# A nanobody against the strands of a heavy-metal-associated domain

Exposed β-strands pose a mixed chemical problem: a binder has to cover nonpolar side chains while accommodating the charges and backbone groups beside them. Here the strands belonged to a heavy-metal-associated domain-containing protein from Bacillota, and the binder was a nanobody. Nothing was tested at the bench, so all structures and effects on binding are a model's predictions.

Target sequence: MKKLMIMLGNLNCPTCASKVETALARMDGIGSAKVSFGSGVLNIEYDESKVSEERIKQAINRFGVEVTGIFPGKQG

Starting nanobody: QVQLVESGGGLAQAGGSLRLSCAASGRTISDFIDAWFRQPPGKEREFVAAGRLSDGGTYYADSVKGRFTISRDNAKNTVYLQMNSLKPEDTAVYYCAAAEERDDSPYYEFDYWGQGTQVTVSS

Structure prediction before any mutation:
């Protein structure tokens, strides 16, 4: 599985963070998704053969949340 | 115990430049993600820039791309944020933060934060 650390913008409330987590966790191919509301960081693990980075960004954008940066996640 | 201390903040004119420094101490593990966040007046803290030590990768918020550069001096254990073409919208308290690579967590978490340095950009 591939791991990313996604920097989020326009994340205005804890409920918005929970909605993003829930929406991502329901997608086929998502292994885990955790939003840290205080830092605005999404840690995500997903199966590249089942879901694309673009699909993940689209799911985030549906809640009015912006992707402001993508950083390779923890290896190993 | 990792400690982070920011410096280099202050007053700048629009179009000007500032360089922020983040001196780290107590760091015993060489692979960290070092990042800059900022909190504009009356707004939530937002991501600015990040760098991973092990691969030299750098990442920027869209609002600062092409204007800000994150860099590192390993000999001084210090991270820099070069801020060029400053705008009044860049006015904020700037925080450096660090996330260490830990064997016992599947995630990076920014557990270490500085106390912040004020940057004010006037027109």
């Amino acid at each position: 599985m591939k791991k990313l650390m996604i920097m989020l913008g326009n994340l205005n409330c804890p409920t918005c963070a929970s909605k993003v987590e829930t929406a991502l966790a329901r997608m086929d191919g998502i292994g885990s998704a955790k939003v840290s509301f205080g830092s605005g960081v999404l840690n995500i693990e997903y199966d590249e053969s089942k879901v694309s980075e673009e699909r993940i960004k689209q799911a985030i954008n549906r809640f009015g949340v912006e992707v402001t940066g993508i950083f390779p996640g923890k290896q190993g | 115990q990792v400690q982070l201390v920011e410096s280099g903040g202050g007053l700048a004119q629009a179009g000007g430049s500032l360089r922020l420094s983040c001196a780290a101490s107590g760091r015993t593990i060489s692979d960290f993600i070092d990042a800059w966040f900022r909190q504009p007046p009356g707004k939530e803290r937002e991501f600015v820039a990040a760098g991973r030590l092990s691969d030299g990768g750098t990442y920027y918020a869209d609002s600062v791309k092409g204007r800000f550069t994150i860099s590192r001096d390993n000999a001084k254990n210090t991270v820099y944020l070069q801020m060029n073409s400053l705008k009044p919208e860049d006015t904020a308290v700037y925080y450096c933060a660090a996330a260490e690579e830990r064997d016992d967590s599947p995630y990076y978490e920014f557990d270490y934060w500085g106390q912040g340095t004020q940057v004010t950009v006037s027109s």

Residues are numbered sequentially along each chain, without an antibody numbering scheme. Each variant was made from the best design so far, the parent, and compared with it.

## CDR2 and CDR3 across the strands

A50V, in CDR2, left the nanobody about as likely to bind, by the model. Alanine had only grazed target F71, whereas the larger valine rested against the ring. The added contact brought no clear benefit, and the starting design remained the parent.

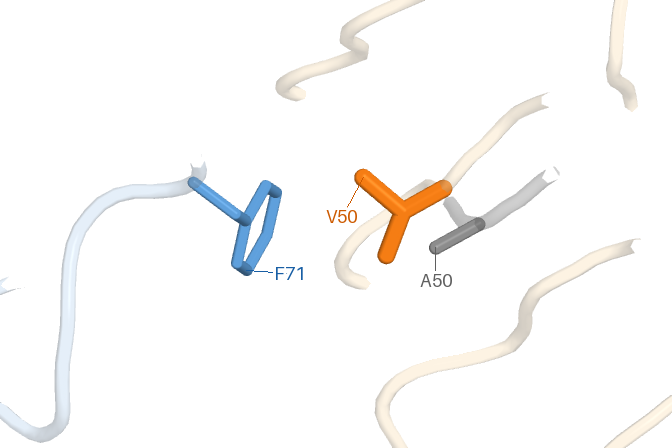
A50V beside target F71, with the old side chain in gray, the new one in orange and the target in blue. The close-ups each come from a single predicted structure, whose polar contacts are dashed; only those that persist from model to model count as bonds in the text.

D103E with Y107W, both in CDR3, came out level in the prediction. Position 103 lost its glancing contact with target K74. Tyrosine 107 had lain against target K34 and N43, and tryptophan lay against N43 and I44 instead, perhaps an even trade. Neither mutation was kept.

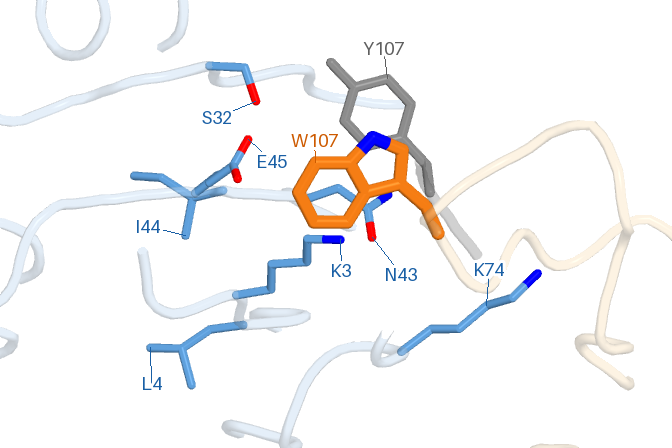
Y107W among target S32, N43, I44 and E45.

A50V combined with Y108A came out ahead in the prediction and became the parent. Valine now reached target M7 as well as F71. Alanine 108 gave up the tyrosine's contacts with target M5 and K74 but kept the backbone hydrogen bond to target N43. Elsewhere, binder D103 and E109 formed salt bridges with target K74 and K34, respectively, and binder Y59 shifted from target F71 and P72 to G69.

Since A50V alone had made no difference, the gain pointed to Y108A, by itself or together with the valine. Removing the bulky ring may have let CDR3 settle with its acidic groups nearer the lysines.

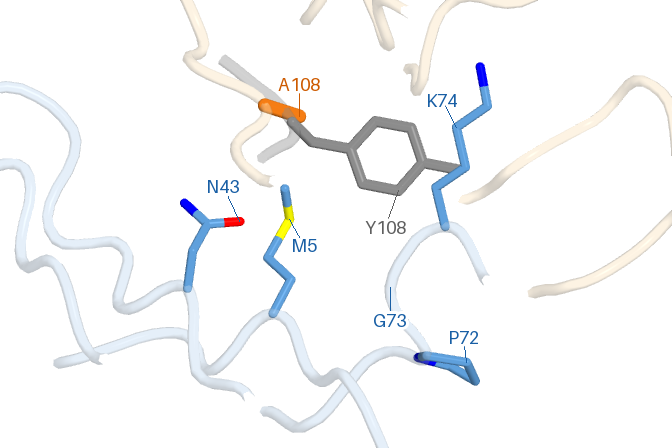
Y108A with target M5, N43 and K74.

A variant carrying I33V, E101W, E109T and F110Q was computed to be strongly unfavorable. In the parent, I33 of CDR1 touched target M5 and F71, E101 lay against target K74, E109 bonded to target K34 and S36, and F110 covered target M5, S39 and V41. The model could not place the variant reliably, so its contacts were unknown. Losing a salt bridge and putting an amide on a largely nonpolar patch were both plausible costs.

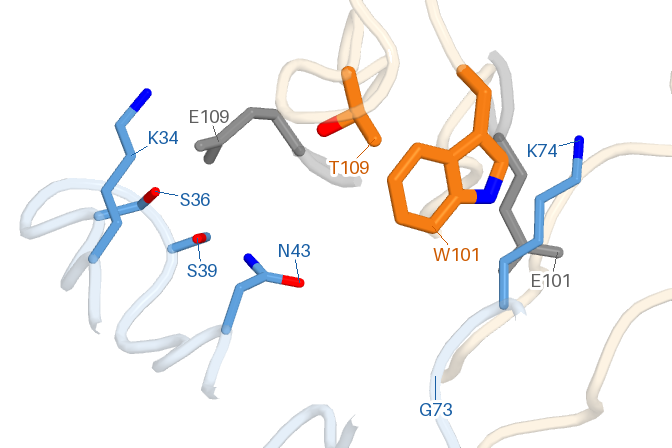
E101W and E109T laid onto the parent's pose, near target K34, S36 and K74.

Together, I33L, Y59E, E109S and F110Y made binding far less likely, by the model, and no dependable complex emerged. Serine could not replace the charge of binder E109 opposite target K34, while glutamate put a charge where binder Y59 had met target G69 and I70. The two more conservative changes, both beside target M5, could not be judged separately.

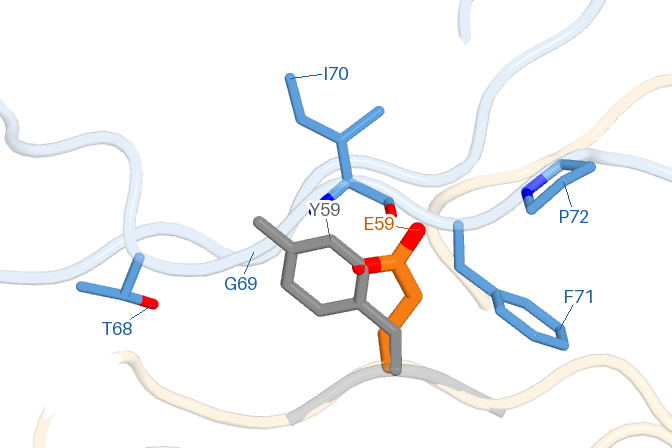
Y59E superimposed on the parent's pose, with target G69, I70 and F71.

## CDR2 beside target F71 and P72

R52Y alone fell far behind in the prediction. The parent's arginine lay against target F71 and donated a hydrogen bond to the backbone of target P72. The variant's placement was uncertain, but tyrosine, although a reasonable partner for an aromatic ring, probably could not reproduce that reach and bonding geometry.

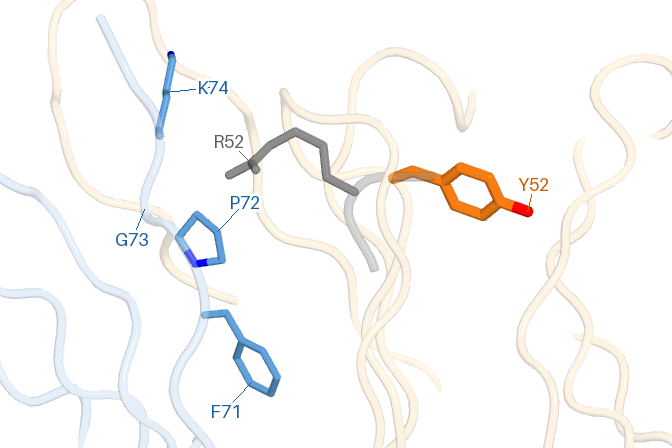
R52Y next to target F71 and P72.

With R52S, the nanobody was much less likely to bind, by the model, and had no well-defined position on the target. Serine can donate a hydrogen bond, but it was presumably too short to cover target F71 and reach the P72 backbone.

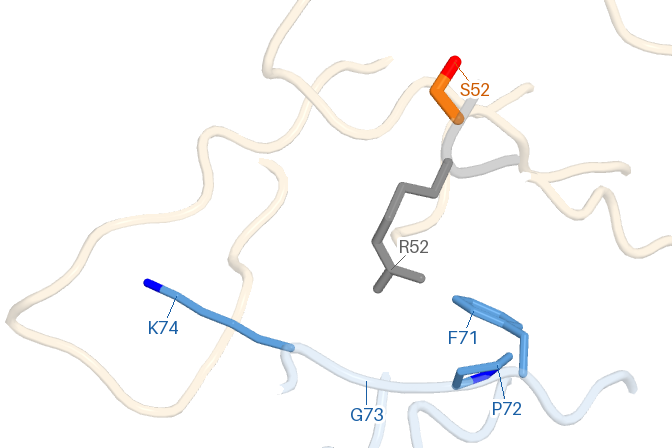
R52S next to target F71 and P72.

Pairing R52S with R102T was computed to be unfavorable, though less severely than R52S alone. Binder R102, in CDR3, had no lasting target contact in the parent, and the variant gave no trustworthy structure. The contacts therefore did not explain the milder loss. Both arginines stayed.

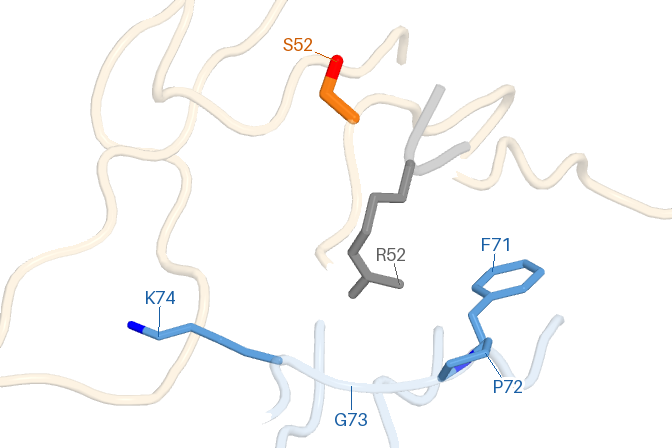
R52S in the double variant, with target F71 through K74.

## CDR3 over target M5 and V41

F110D came out far behind the parent in the prediction. The phenylalanine had covered target M5, S39 and V41, and without it the model found no convincing arrangement. Aspartate would remove most of that nonpolar surface and bring a charge that is costly to bury against methionine and valine.

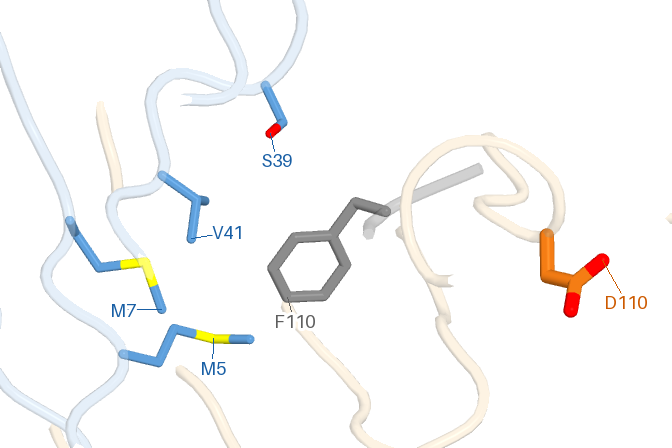
F110D laid onto the parent's pose, with target M5, M7, S39 and V41.

The model rated E109Y with F110L far less likely to bind and left the geometry unresolved. Leucine kept position 110 nonpolar, though without a flat ring to set against target M5 and V41. Tyrosine removed the carboxylate that had engaged target K34 and S36. Either mutation, or both, could have been responsible.

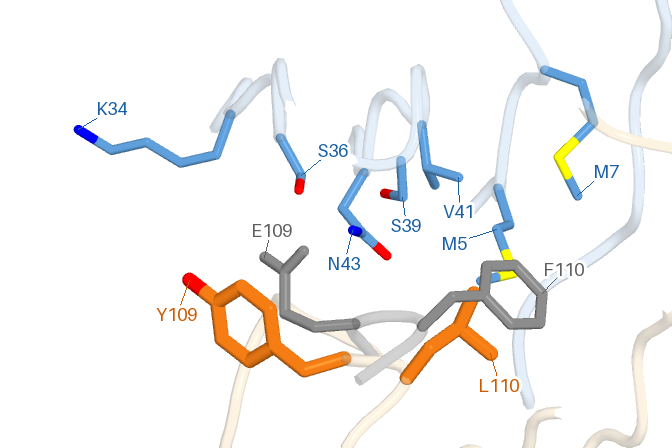
F110L and E109Y with target M5, K34, S36 and V41.

## CDR2 along target G69 to P72

Y59L was computed to be favorable and was carried forward. Leucine kept the tyrosine's contacts with target G69 and I70 and added F71. Binder F37, in the framework, also came against target M7 and S39, and binder Y107 reached target S32. A compact nonpolar side chain may have fitted this strand better and let the wider interface close up.

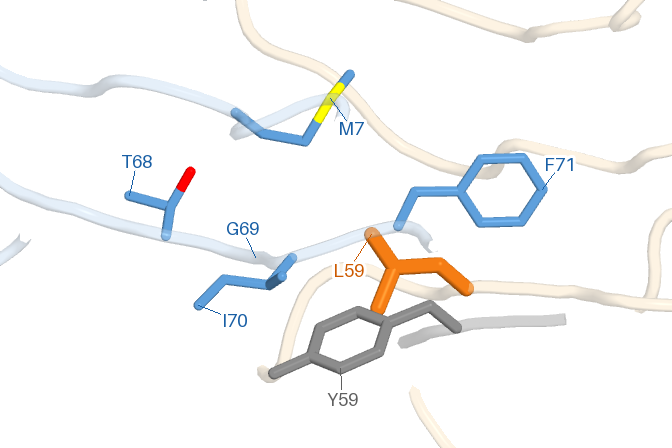
Y59L alongside target M7, G69, I70 and F71.

L59I with E101R dropped far behind this new parent in the prediction, with no reliable binding mode. Isoleucine branches closer to the backbone than leucine and may have fitted poorly against target G69, I70 and F71. Binder E101 had touched target K74 and hydrogen-bonded to its backbone, so arginine would have brought like charges together. The two effects could not be separated.

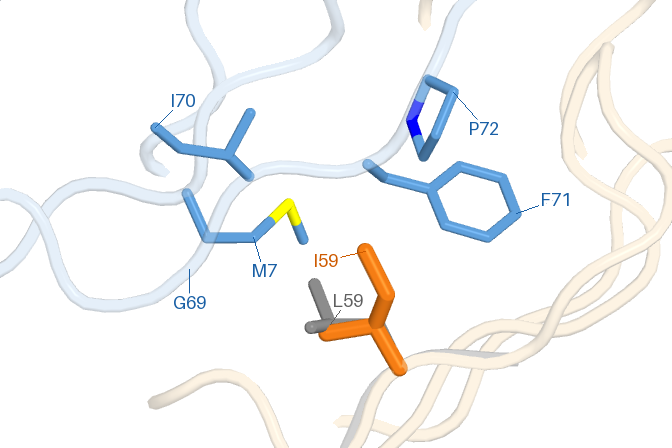
L59I overlaid on the parent's pose, near target G69, I70 and F71.

R52S, now on the parent containing L59, was computed to be highly unfavorable. The arginine had still been holding target F71 and the P72 backbone, and the serine variant could not be placed with confidence. Leucine's added contact with that same ring evidently did not compensate.

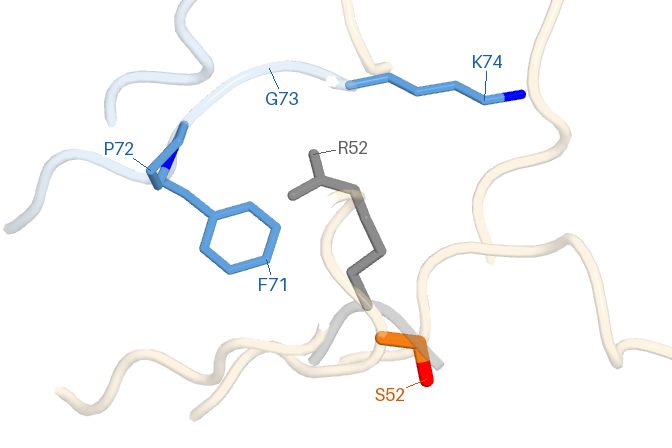
R52S laid onto the parent's pose, beside target F71 and P72.

R52D made the nanobody far less likely to bind, by the model, and yielded no credible complex. Aspartate is short and normally cannot donate a side-chain hydrogen bond to a carbonyl such as that of target P72. Any attraction to nearby target K74 was apparently insufficient.

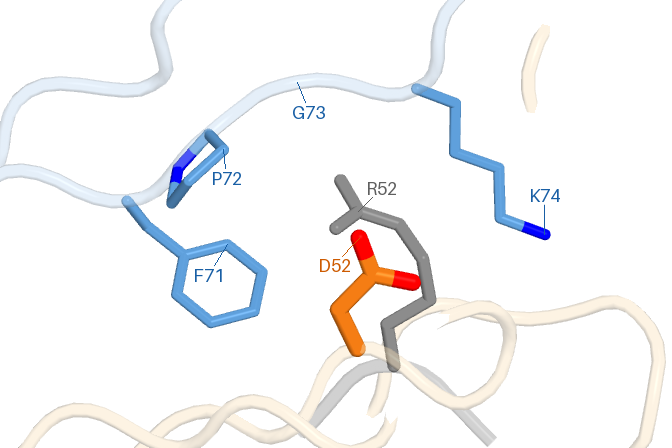
R52D with target F71, P72 and K74.

The prediction put V50N with L59T far behind. The parent's valine touched target M7 and F71, and its leucine met target G69, I70 and F71. No new contacts could be assigned, but both replacements were more polar and probably less suited to burial on this greasy surface.

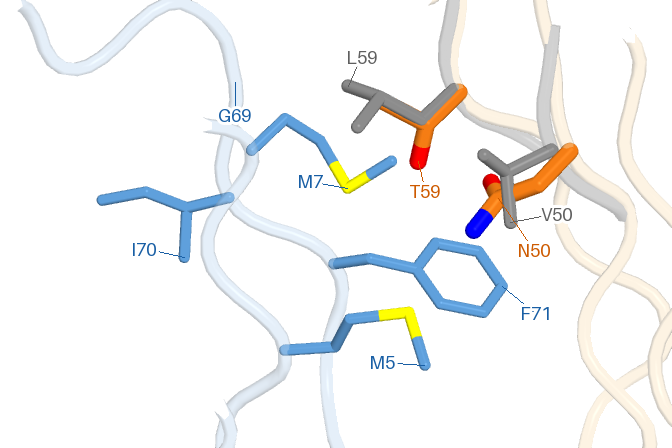
L59T and V50N superimposed on the parent's pose, with target M7, G69 and F71.

## The loops around target N43 and K74

A108P was computed to be roughly neutral and was not kept. Proline preserved the backbone hydrogen bond to target N43 and added contact with target M5, while binder Y107 gained a hydrogen bond to target S32. Framework residues F37 and F47 lost touch with target M7 and T68, respectively, which may have offset those gains.

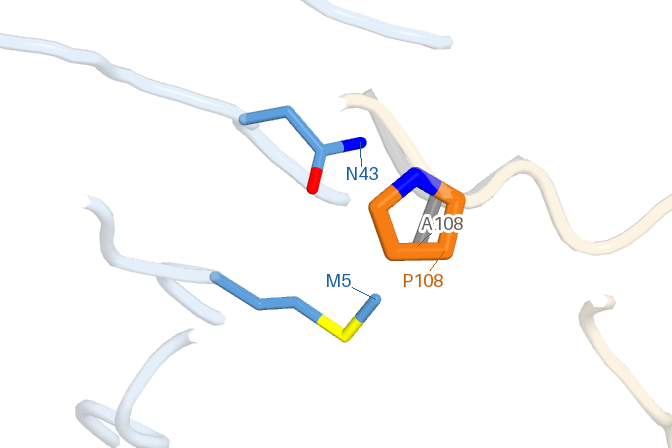
A108P beside target M5 and N43.

The combination of I33L, D34M, E100D and Y107F came out far ahead in the prediction and became the parent. In CDR1, leucine 33 kept the contacts with target M5 and F71, and position 34 made no persistent target contact before or after. Phenylalanine 107 retained target S32, K34 and N43 and extended to I44 and E45. Binder D100 gained a backbone hydrogen bond to target K74, where the glutamate had made no stable contact.

Binder D103 and S105 also gained backbone bonds to that lysine, while E101 lost its hydrogen bond. Target M7 exchanged binder F37 for L59. CDR3 may have fitted more closely around the lysine and along the strand, but no single mutation could be credited.

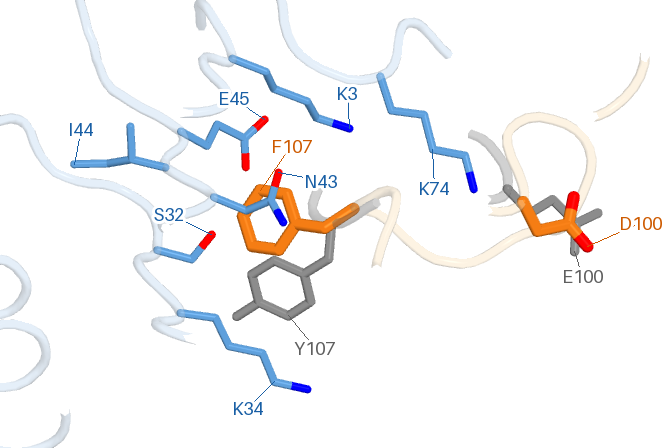
Y107F and E100D with target S32, K34, N43, I44, E45 and K74.

R52H, D100E, E101D and F107Y together were much less likely to bind, by the model, which settled on no clear pose. Two mutations restored earlier residues at positions 100 and 107, and E101D shortened a side chain that only brushed target K74. Histidine replaced the arginine at target F71 and P72. Earlier variants made that loss a likely contributor, though it was not isolated here.

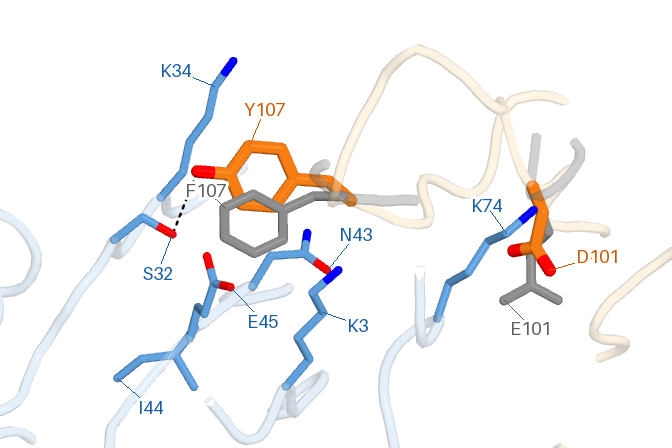
F107Y and E101D near target K34, N43, E45 and K74.

## The whole interface

The best design carried I33L, D34M, A50V, Y59L, E100D, Y107F and Y108A. It came out far ahead of the starting nanobody in the prediction, with a confidently modelled interface.

Final sequence: QVQLVESGGGLAQAGGSLRLSCAASGRTISDFLMAWFRQPPGKEREFVAVGRLSDGGTLYADSVKGRFTISRDNAKNTVYLQMNSLKPEDTAVYYCAAADERDDSPFAEFDYWGQGTQVTVSS

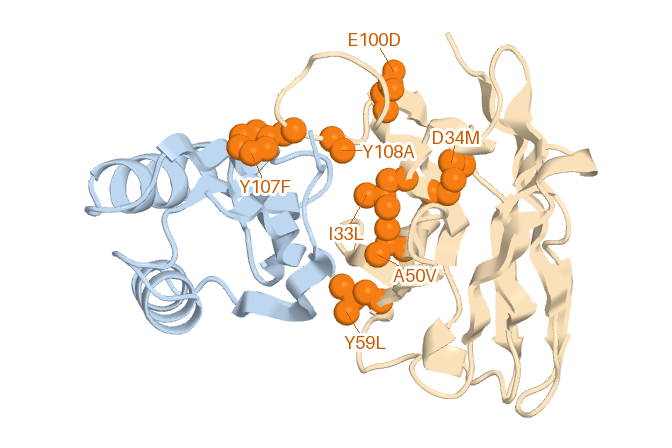
The final complex, with the target in pale blue, the binder in pale orange and side chains that differ from the start as orange spheres.

The predictions favored nonpolar cover for target M5, M7, V41 and F71, supplied by binder L33, F47, V50, L59 and F110. Leucine was preferred to tyrosine at 59. Beside this patch, they favored arginine at 52, long enough to lie on target F71 and bond to the P72 backbone.

In CDR3, the favored design had a small residue at 108, bonded through the backbone to target N43, and phenylalanine at 107 along the same strand. Binder E109 paired with target K34 and S36, while binder D100, D103 and S105 made backbone bonds to target K74, with D103 adding a salt bridge. Support for these features came largely from combined mutations and modelled contacts.

The clearest things to avoid, by the model, were replacing binder R52 and putting aspartate at 110. Variants that removed the acid at 109 or made positions 50 and 59 polar also fell far behind, although none of those changes was tried alone.